Student: How does a binder grip strands that display aromatic rings among charged side chains? That is the problem posed by this site on an H-type lectin domain-containing protein from Streptomyces.

The target is: MASVTHFHYEFSDSNGFAPGTSRGFFFGPYAWNQSAVLVNAHPFDASGSDRTLVVTEVRRRTTPDQFVEITVRNTGRDTMYIWYVELGLISP

The starting nanobody, numbered sequentially like the target, is: QVQLVESGGGLVQAGGSLRLSCAASERTFRRYPMGWFRQAPGKEREFVAAINWSGDFTDYADSVKGRFTISRDNNKNTISLQMNSLKPEDTAVYYCAATRGDADVHQERWYKHWGQGTQVTVSS

Backbone model:
């Protein structure tokens, strides 16, 4: 029976995550038993401002240790000071 | 005890180049993203560049893109920063740093181990 472990990561940066910029995020190391990785990045809130984050790359590394590597781009017009990454690890 | 040691700093004229190196004392550092930060007098320490284990992910501060190149030699347990087209505003103490787990590579608070720094001075 498959299982899902969900991680909710909160990030903050007083200097801000500016529009048009990208950042790398790394999560791990994890055990080898995950069959799939789901990931999403989203703003602190969804007010009427243009707050949009896109995960532009997802890389799953297994050597020497398993990491989930992502690149997130701020494609909106707002600078973000608080944002989230949601990570789902699916185990068989 | 984990140690990071920077080298290669010095005085250079504007337009010149320098190559910084950082040696890690433990092989476990090569598993994690590592990076370079810098601090000019009277300013907050700022992100410069980051690199993953395999070297196929790199990230740079906008102010250094196209001029600086981060690289990694896992056999020698080192990372390097090739700095070209140097400007007076690049003058700072440069620090090597390593993460240890989850990280936003742009933010210094996620880096758990730091070197002592090496001075880079760019004269006009």
């Amino acid at each position: 029976m498959a299982s899902v472990t969900h991680f909710h990561y909160e990030f903050s940066d007083s200097n801000g995550f500016a529009p048009g910029t990208s950042r790398g995020f790394f999560f791990g190391p994890y055990a080898w038993n995950q069959s799939a990785v789901l990931v999403n990045a989203h703003p602190f809130d969804a007010s009427g401002s243009d707050r949009t984050l896109v995960v532009t790359e997802v890389r799953r590394r297994t050597t020497p240790d398993q990491f989930v590597e992502i690149t997130v781009r701020n494609t909106g017009r707002d600078t973000m000071y608080i944002w989230y990454v949601e990570l789902g690890l699916i185990s068989p | 005890q984990v140690q990071l040691v920077e080298s290669g700093g010095g005085l250079v004229q504007a337009g010149g180049s320098l190559r910084l190196s950082c040696a890690a004392s433990e092989r476990t550092f090569r598993r994690y993203p590592m990076g370079w930060f810098r601090q000019a007098p009277g300013k907050e320490r700022e992100f410069v560049a980051a690199i993953n284990w395999s070297g196929d992910f790199t990230d740079y501060a906008d102010s250094v893109k196209g001029r600086f190149t981060i690289s990694r030699d896992n056999n020698k347990n080192t990372i390097s920063l090739q700095m070209n087209s140097l400007k007076p505003e690049d003058t700072a103490v440069y620090y090597c740093a390593a993460t240890r787990g989850d990280a936003d590579v742009h933010q210094e608070r996620w880096y758990k181990h730091w070197g002592q720094g090496t001075q880079v001075t760019v004269s006009s």

Tutor: Covering rings sheds water, but any charge buried alongside them needs a partner. Every structure and outcome here is a model's prediction, with no binding measured. We compare each mutant with the parent, the best design so far.

Student: Binder G101, in CDR3, grazes target F26, G28 and F67. Is G101->V likely to strengthen binding?

Tutor: No, it probably weakens it greatly. The mutant has no reliable modelled pose. Perhaps the loop needs a backbone shape that glycine allows and branched valine resists.

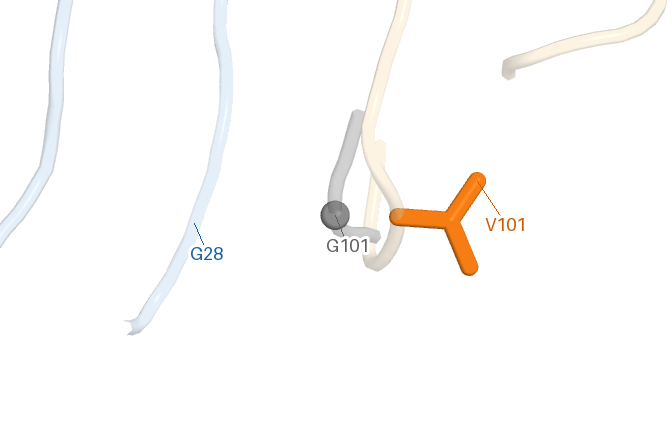
G101->V near target G28, with the old side chain gray, the new one orange and target residues blue. Throughout, dashed lines are the polar contacts of just the one model drawn; the text counts only contacts that most of the models share.

Student: Binder W53 in CDR2 rests on target P64, and W110 in CDR3 on target F11. What would you anticipate from W53->Y with W110->F?

Tutor: A predicted improvement, so this becomes the parent. Both contacts persist, and binder D59 gains a hydrogen bond to the target's G24 backbone. Smaller rings may settle more easily, though neither substitution can be credited alone.

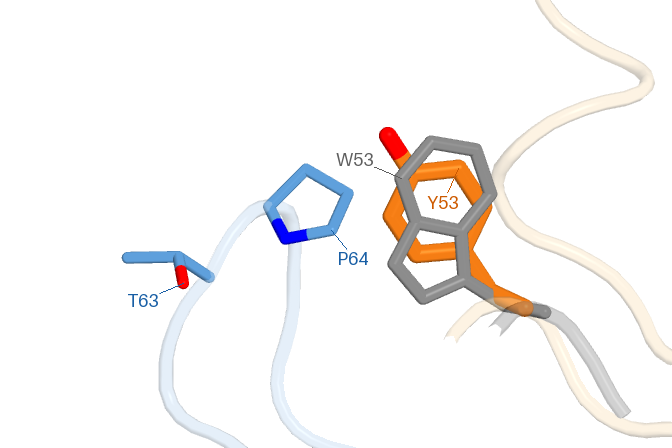
W53->Y beside target T63 and P64.

Student: Binder R31 in CDR1 touches target P64 and D65, forming a salt bridge with D65. Binder D104 in CDR3 lies against target F11 and F25 and bridges to R23. Is R31->T with D104->S tighter or looser?

Tutor: Much looser, by prediction. T31 still touches P64 and S104 both rings, but the two salt bridges vanish. Charge pairing probably matters at one or both positions.

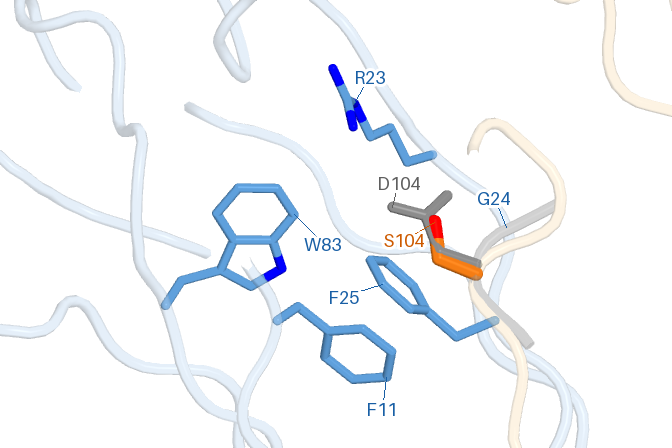
D104->S among target F11, R23, G24, F25 and W83.

Student: Binder P33 in CDR1 sits against target F26. With P33->A, would binding get stronger?

Tutor: Yes, it is predicted to, and we carry it forward. Alanine still meets F26, while binder Y32 loses target F67. Those contacts don't explain the gain; removing proline may relax the backbone.

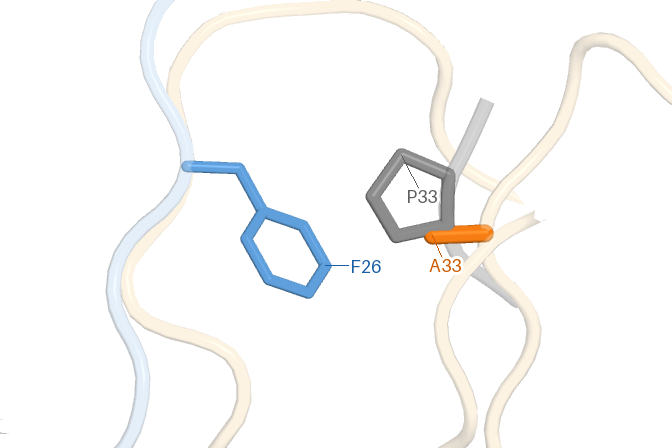
P33->A against target F26.

Student: Binder S54 in CDR2 only brushes target R61. Your call on S54->Y: keep, cut or indifferent?

Tutor: Cut; predicted binding worsens. Tyrosine reaches target R61, T63 and P64 and hydrogen-bonds to the T63 backbone, but binder Y53 loses R61. The new ring may disturb its neighbour.

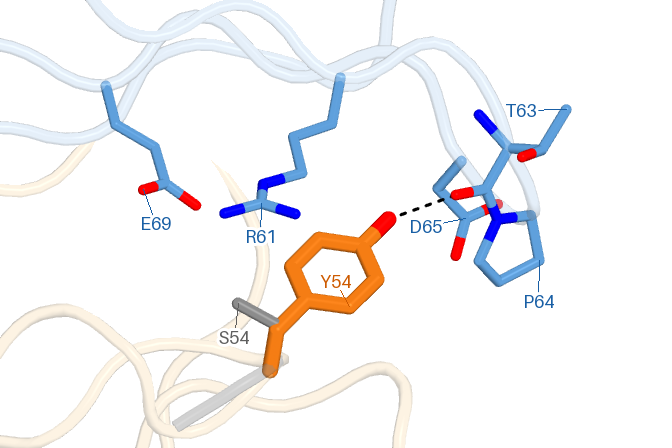
S54->Y near target R61, T63, P64, D65 and E69.

Student: Binder N52 in CDR2 touches target F26 and hydrogen-bonds to E69. Binder V105 in CDR3 contacts target G24 and F26, pairing backbones with G24. Are N52->G and V105->S together likely to strengthen binding?

Tutor: Yes, likely, and both enter the parent. G52 hardly touches the target, while S105 keeps valine's contacts and adds a hydrogen bond to the G24 backbone. Binder Y53 leaves target R61 but bonds through its backbone to E69. Binder A50 now reaches target F26, and binder R31 target F67. Trimming the pair may let the surfaces sit closer.

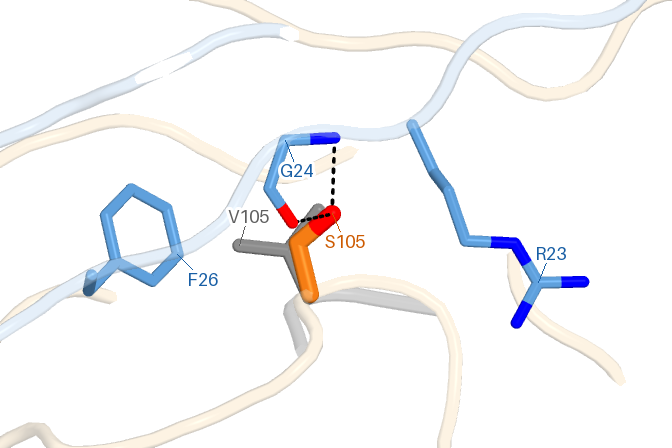
V105->S beside target R23, G24 and F26.

Student: Binder A103 in CDR3 makes a backbone-to-backbone hydrogen bond with target F26. What would you anticipate from A103->S?

Tutor: Essentially no predicted change, so alanine stays. The bond survives, and the added hydroxyl apparently contributes little.

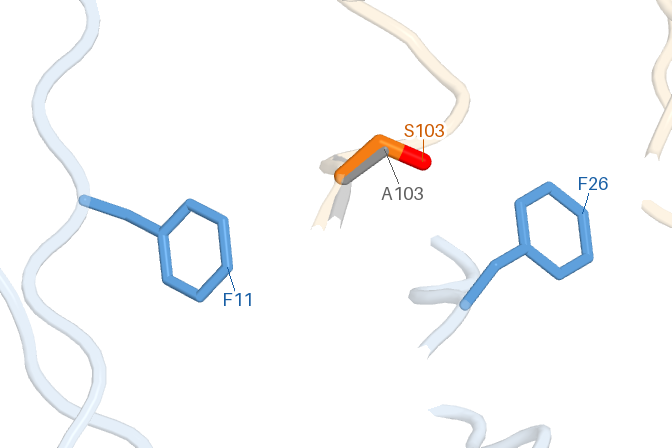
A103->S near target F11 and F26.

Student: Binder R30 in CDR1 leans on target P64, and binder G101 skims target F26 and G28. Is R30->F with G101->F tighter or looser?

Tutor: Looser, in the model. F30 keeps P64 and F101 presses on G28, but binder D102 loses its hydrogen bond to the G28 backbone. The ring at 101 may displace the loop, though F30 could share the blame.

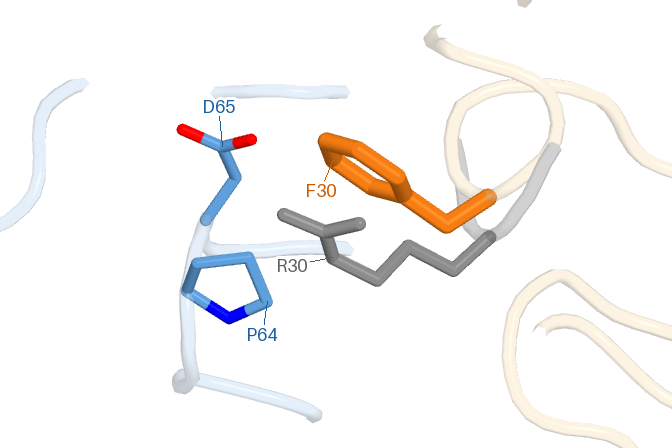
R30->F beside target P64 and D65.

Student: Binder D104 lies between target F11, F25 and R23, close to the like-charged D13. Binder R109 in CDR3 hydrogen-bonds to the target's S12 backbone. Would D104->W with R109->L bind more strongly?

Tutor: No, predicted binding weakens drastically, and no dependable pose emerges. Trading two charged residues for hydrophobic ones probably sacrifices the R23 salt bridge, and tryptophan may not fit.

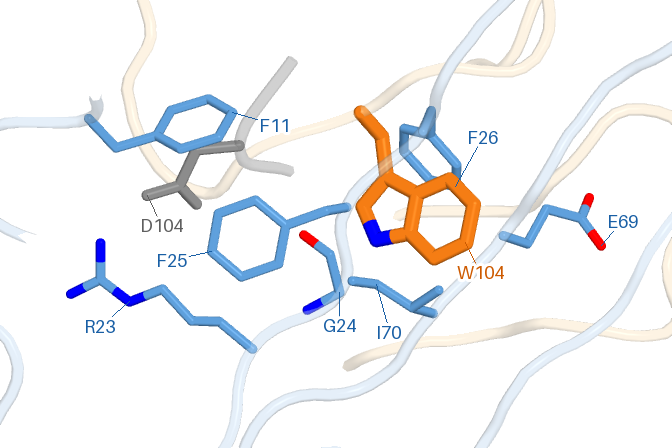
D104->W laid onto the parent's pose, among target F11, R23, G24, F25, F26, E69 and I70.

Student: Binder A33 touches target F26, and binder S105 touches target G24 and F26, bonding twice to G24. Your call on A33->P with S105->E?

Tutor: Indifferent; predicted binding is flat, so the parent stands. P33 keeps F26. E105 retains the backbone pairing with G24 but lies against the like-charged target E69. Binder Y32 gains target F26 and F67, while binder D56 loses salt bridges to target R59 and R61. Gains and losses may cancel.

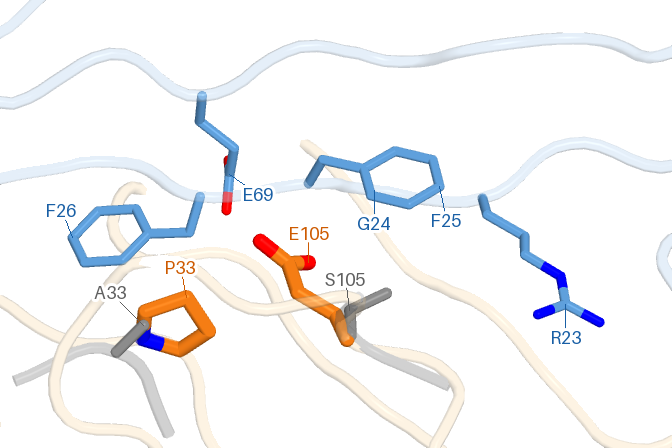
S105->E and A33->P with target R23, G24, F25, F26 and E69.

Student: Binder Y53 now covers target F26, F67 and E69, and binder S105 sits on target G24 and F26. Are Y53->S and S105->N together likely to strengthen binding?

Tutor: No, they probably weaken it. S53 scarcely reaches those three residues, and N105 keeps both G24 bonds but leaves F26. Binder A50 and F57 also lose that ring, so uncovering it is a plausible cause.

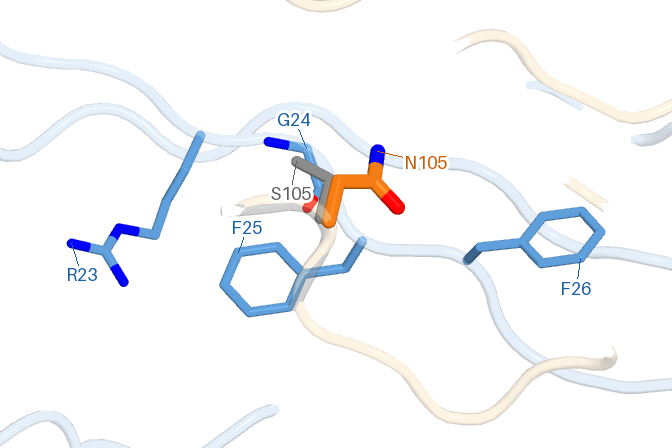
S105->N near target R23, G24, F25 and F26.

Student: Binder R30 contacts target P64, and binder A33 target F26. What would you anticipate from R30->W with A33->S?

Tutor: A predicted decline. Both contacts remain, W30 adds a backbone hydrogen bond to target R61, and binder F57 gains target T71. The contacts leave the decline unexplained, though a hydroxyl may suit F26 poorly.

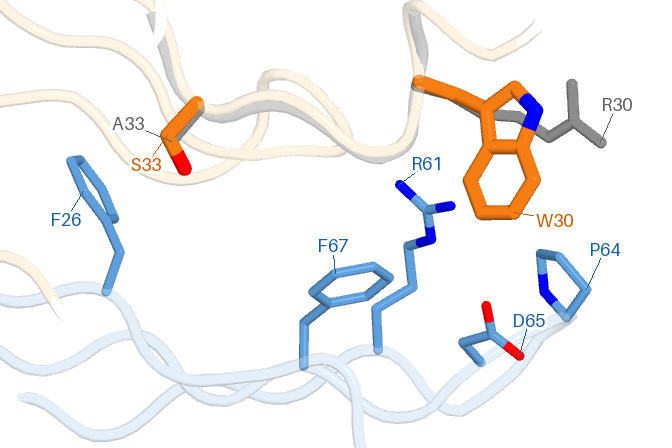
R30->W and A33->S with target F26, R61, P64, D65 and F67.

Student: Binder Y111 in CDR3 makes only glancing contact with target F26. Is Y111->R tighter or looser?

Tutor: Far looser, by prediction, with no trustworthy pose. So faint a contact can't account for that. The tyrosine may support the fold of CDR3 itself.

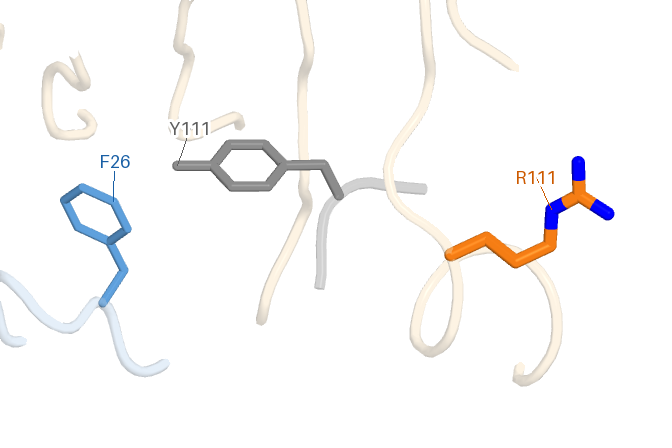
Y111->R laid onto the parent's pose, near target F26.

Student: Binder G101 lies lightly against target F26 and G28, and binder F110 rests on target F11. Would G101->V with F110->N bind more strongly?

Tutor: No, it is expected to weaken sharply. V101 only grazes F26, N110 finds no stable contact, and binder D102 loses its backbone pairing with target F26. Valine was already damaging alone in an earlier parent, so the cost of losing the ring at 110 is uncertain.

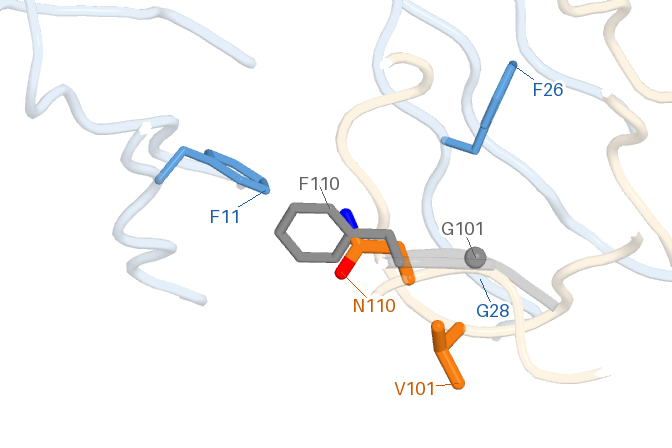
G101->V and F110->N with target F11, F26 and G28.

Student: Binder D104 touches target F11 and F25 and pairs with R23, with D13 nearby. Your call on D104->N alone?

Tutor: Cut; predicted binding worsens greatly. Asparagine has nearly the same shape and keeps both ring contacts, but the salt bridge goes, and binder D59 also loses target R23. This points to the negative charge as what matters, even with D13 so close.

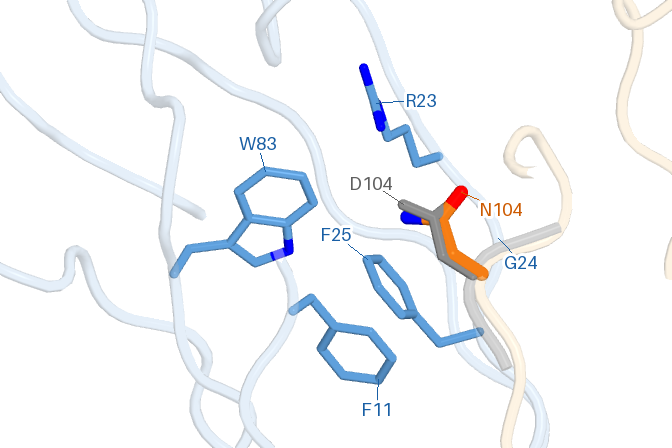
D104->N among target F11, R23, G24, F25 and W83.

Student: Binder A103 pairs its backbone with that of target F26. Is A103->I likely to strengthen binding?

Tutor: No, it probably weakens it. Isoleucine keeps the bond and adds contact with F26, yet binder R31 loses target F67 and binder D56 its salt bridge to target R59. Since serine is tolerated, the extra bulk may be shifting the binder.

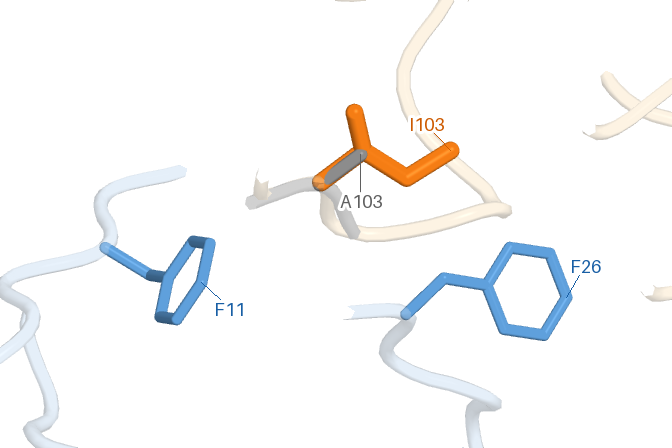
A103->I near target F11 and F26.

Student: Binder R31 touches target P64 and F67 and bridges to D65, while binder Y53 covers target F26, F67 and E69. What would you anticipate from R31->F with Y53->W?

Tutor: A decline, in the model. W53 keeps tyrosine's contacts, including the backbone bond to E69, but F31 holds nothing steadily. Losing arginine is the likelier cause, although it isn't isolated here.

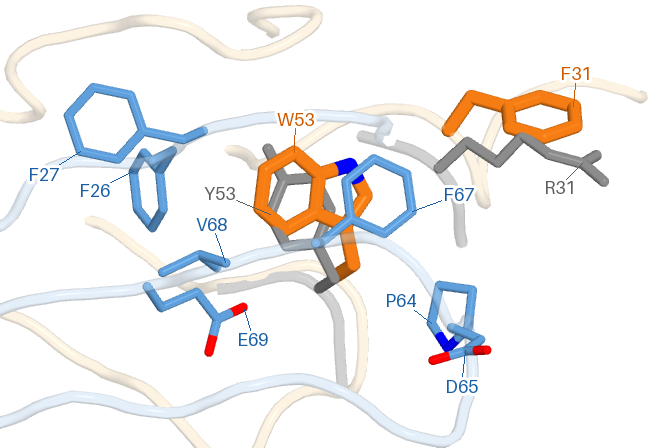
Y53->W and R31->F with target F26, F27, P64, D65, F67, V68 and E69.

Student: Binder S105 nestles against target G24 and F26, with two bonds to G24. Is S105->K tighter or looser?

Tutor: Predicted to be much looser. Lysine keeps the backbone pairing and gains target F25 and a salt bridge to E69, but the second G24 bond goes, and binder A50 and F57 lose target F26. The new bridge apparently can't repay that disruption. Length alone isn't the explanation, since glutamate is tolerated alongside P33.

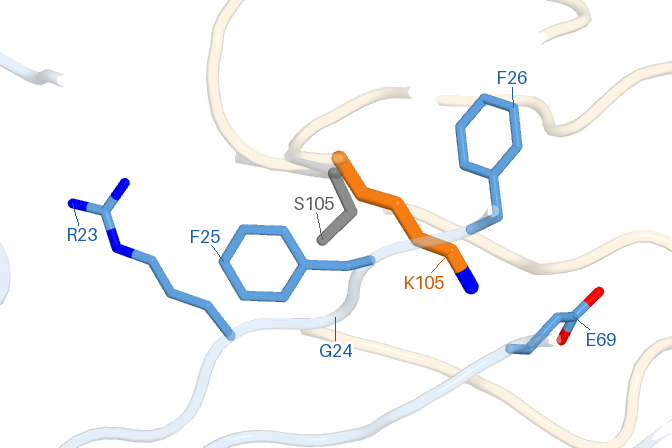
S105->K among target R23, G24, F25, F26 and E69.

Student: Take binder S105 again, on target G24 and F26, and binder F110 on target F11. Would S105->Y with F110->M bind more strongly?

Tutor: No, predicted binding weakens greatly. M110 still touches F11, and Y105 hydrogen-bonds to target E69. However, the second G24 bond disappears, binder Y53 loses its bond to E69, and binder A50 leaves target F26. Tyrosine may crowd the interface, or methionine may replace the ring poorly.

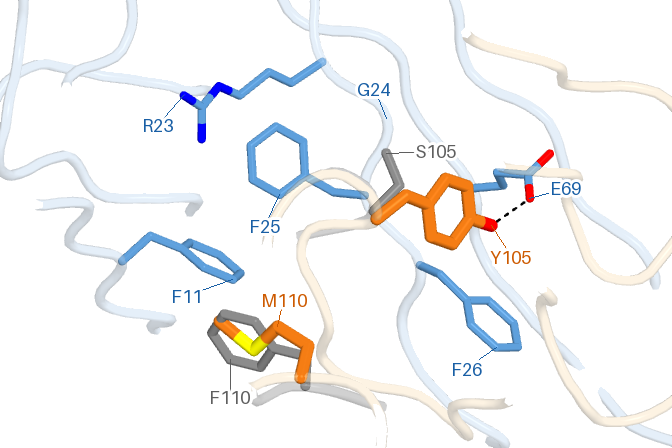
S105->Y and F110->M with target F11, R23, G24, F25, F26 and E69.

Student: Which design comes out best overall?

Tutor: The one carrying P33->A, N52->G, W53->Y, V105->S and W110->F. It is predicted to bind far better than the start, with a confidently modelled interface.

Its sequence is: QVQLVESGGGLVQAGGSLRLSCAASERTFRRYAMGWFRQAPGKEREFVAAIGYSGDFTDYADSVKGRFTISRDNNKNTISLQMNSLKPEDTAVYYCAATRGDADSHQERFYKHWGQGTQVTVSS

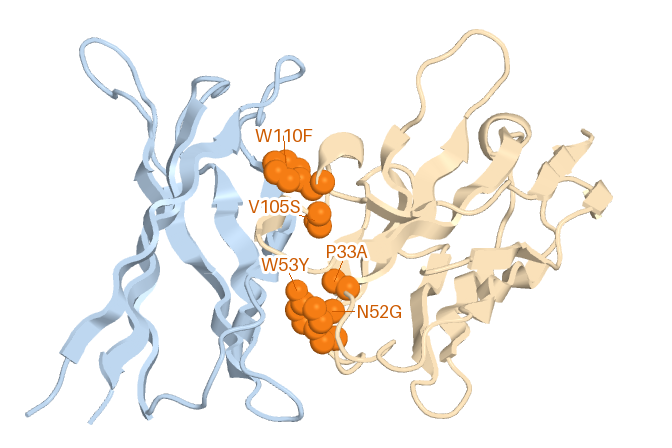
The final complex, with the target pale blue, the binder pale orange and side chains that differ from the start as orange spheres.

Student: So what does this target want from a binder?

Tutor: The predictions favor a CDR3 that pairs its backbone with target G24 and F26, through binder residues 102, 103 and 105. They favor glycine at 101, alanine or serine at 103, serine at 105 and tyrosine retained at 111. The clearest charge requirement is aspartate at binder 104, facing target R23. Arginine at binder 31, facing target D65, also looks useful, though that evidence comes from paired substitutions.

Around target F26, they favor small residues at binder 33 and 52, with an aromatic ring at 53 that also reaches target F67 and E69. Phenylalanine at binder 110 suits target F11.

They argue against neutralizing binder 104 and against putting large rings at 30, 54 or 101, branched side chains at 101 or 103, or lysine at 105. Here an added contact often comes at the expense of existing ones.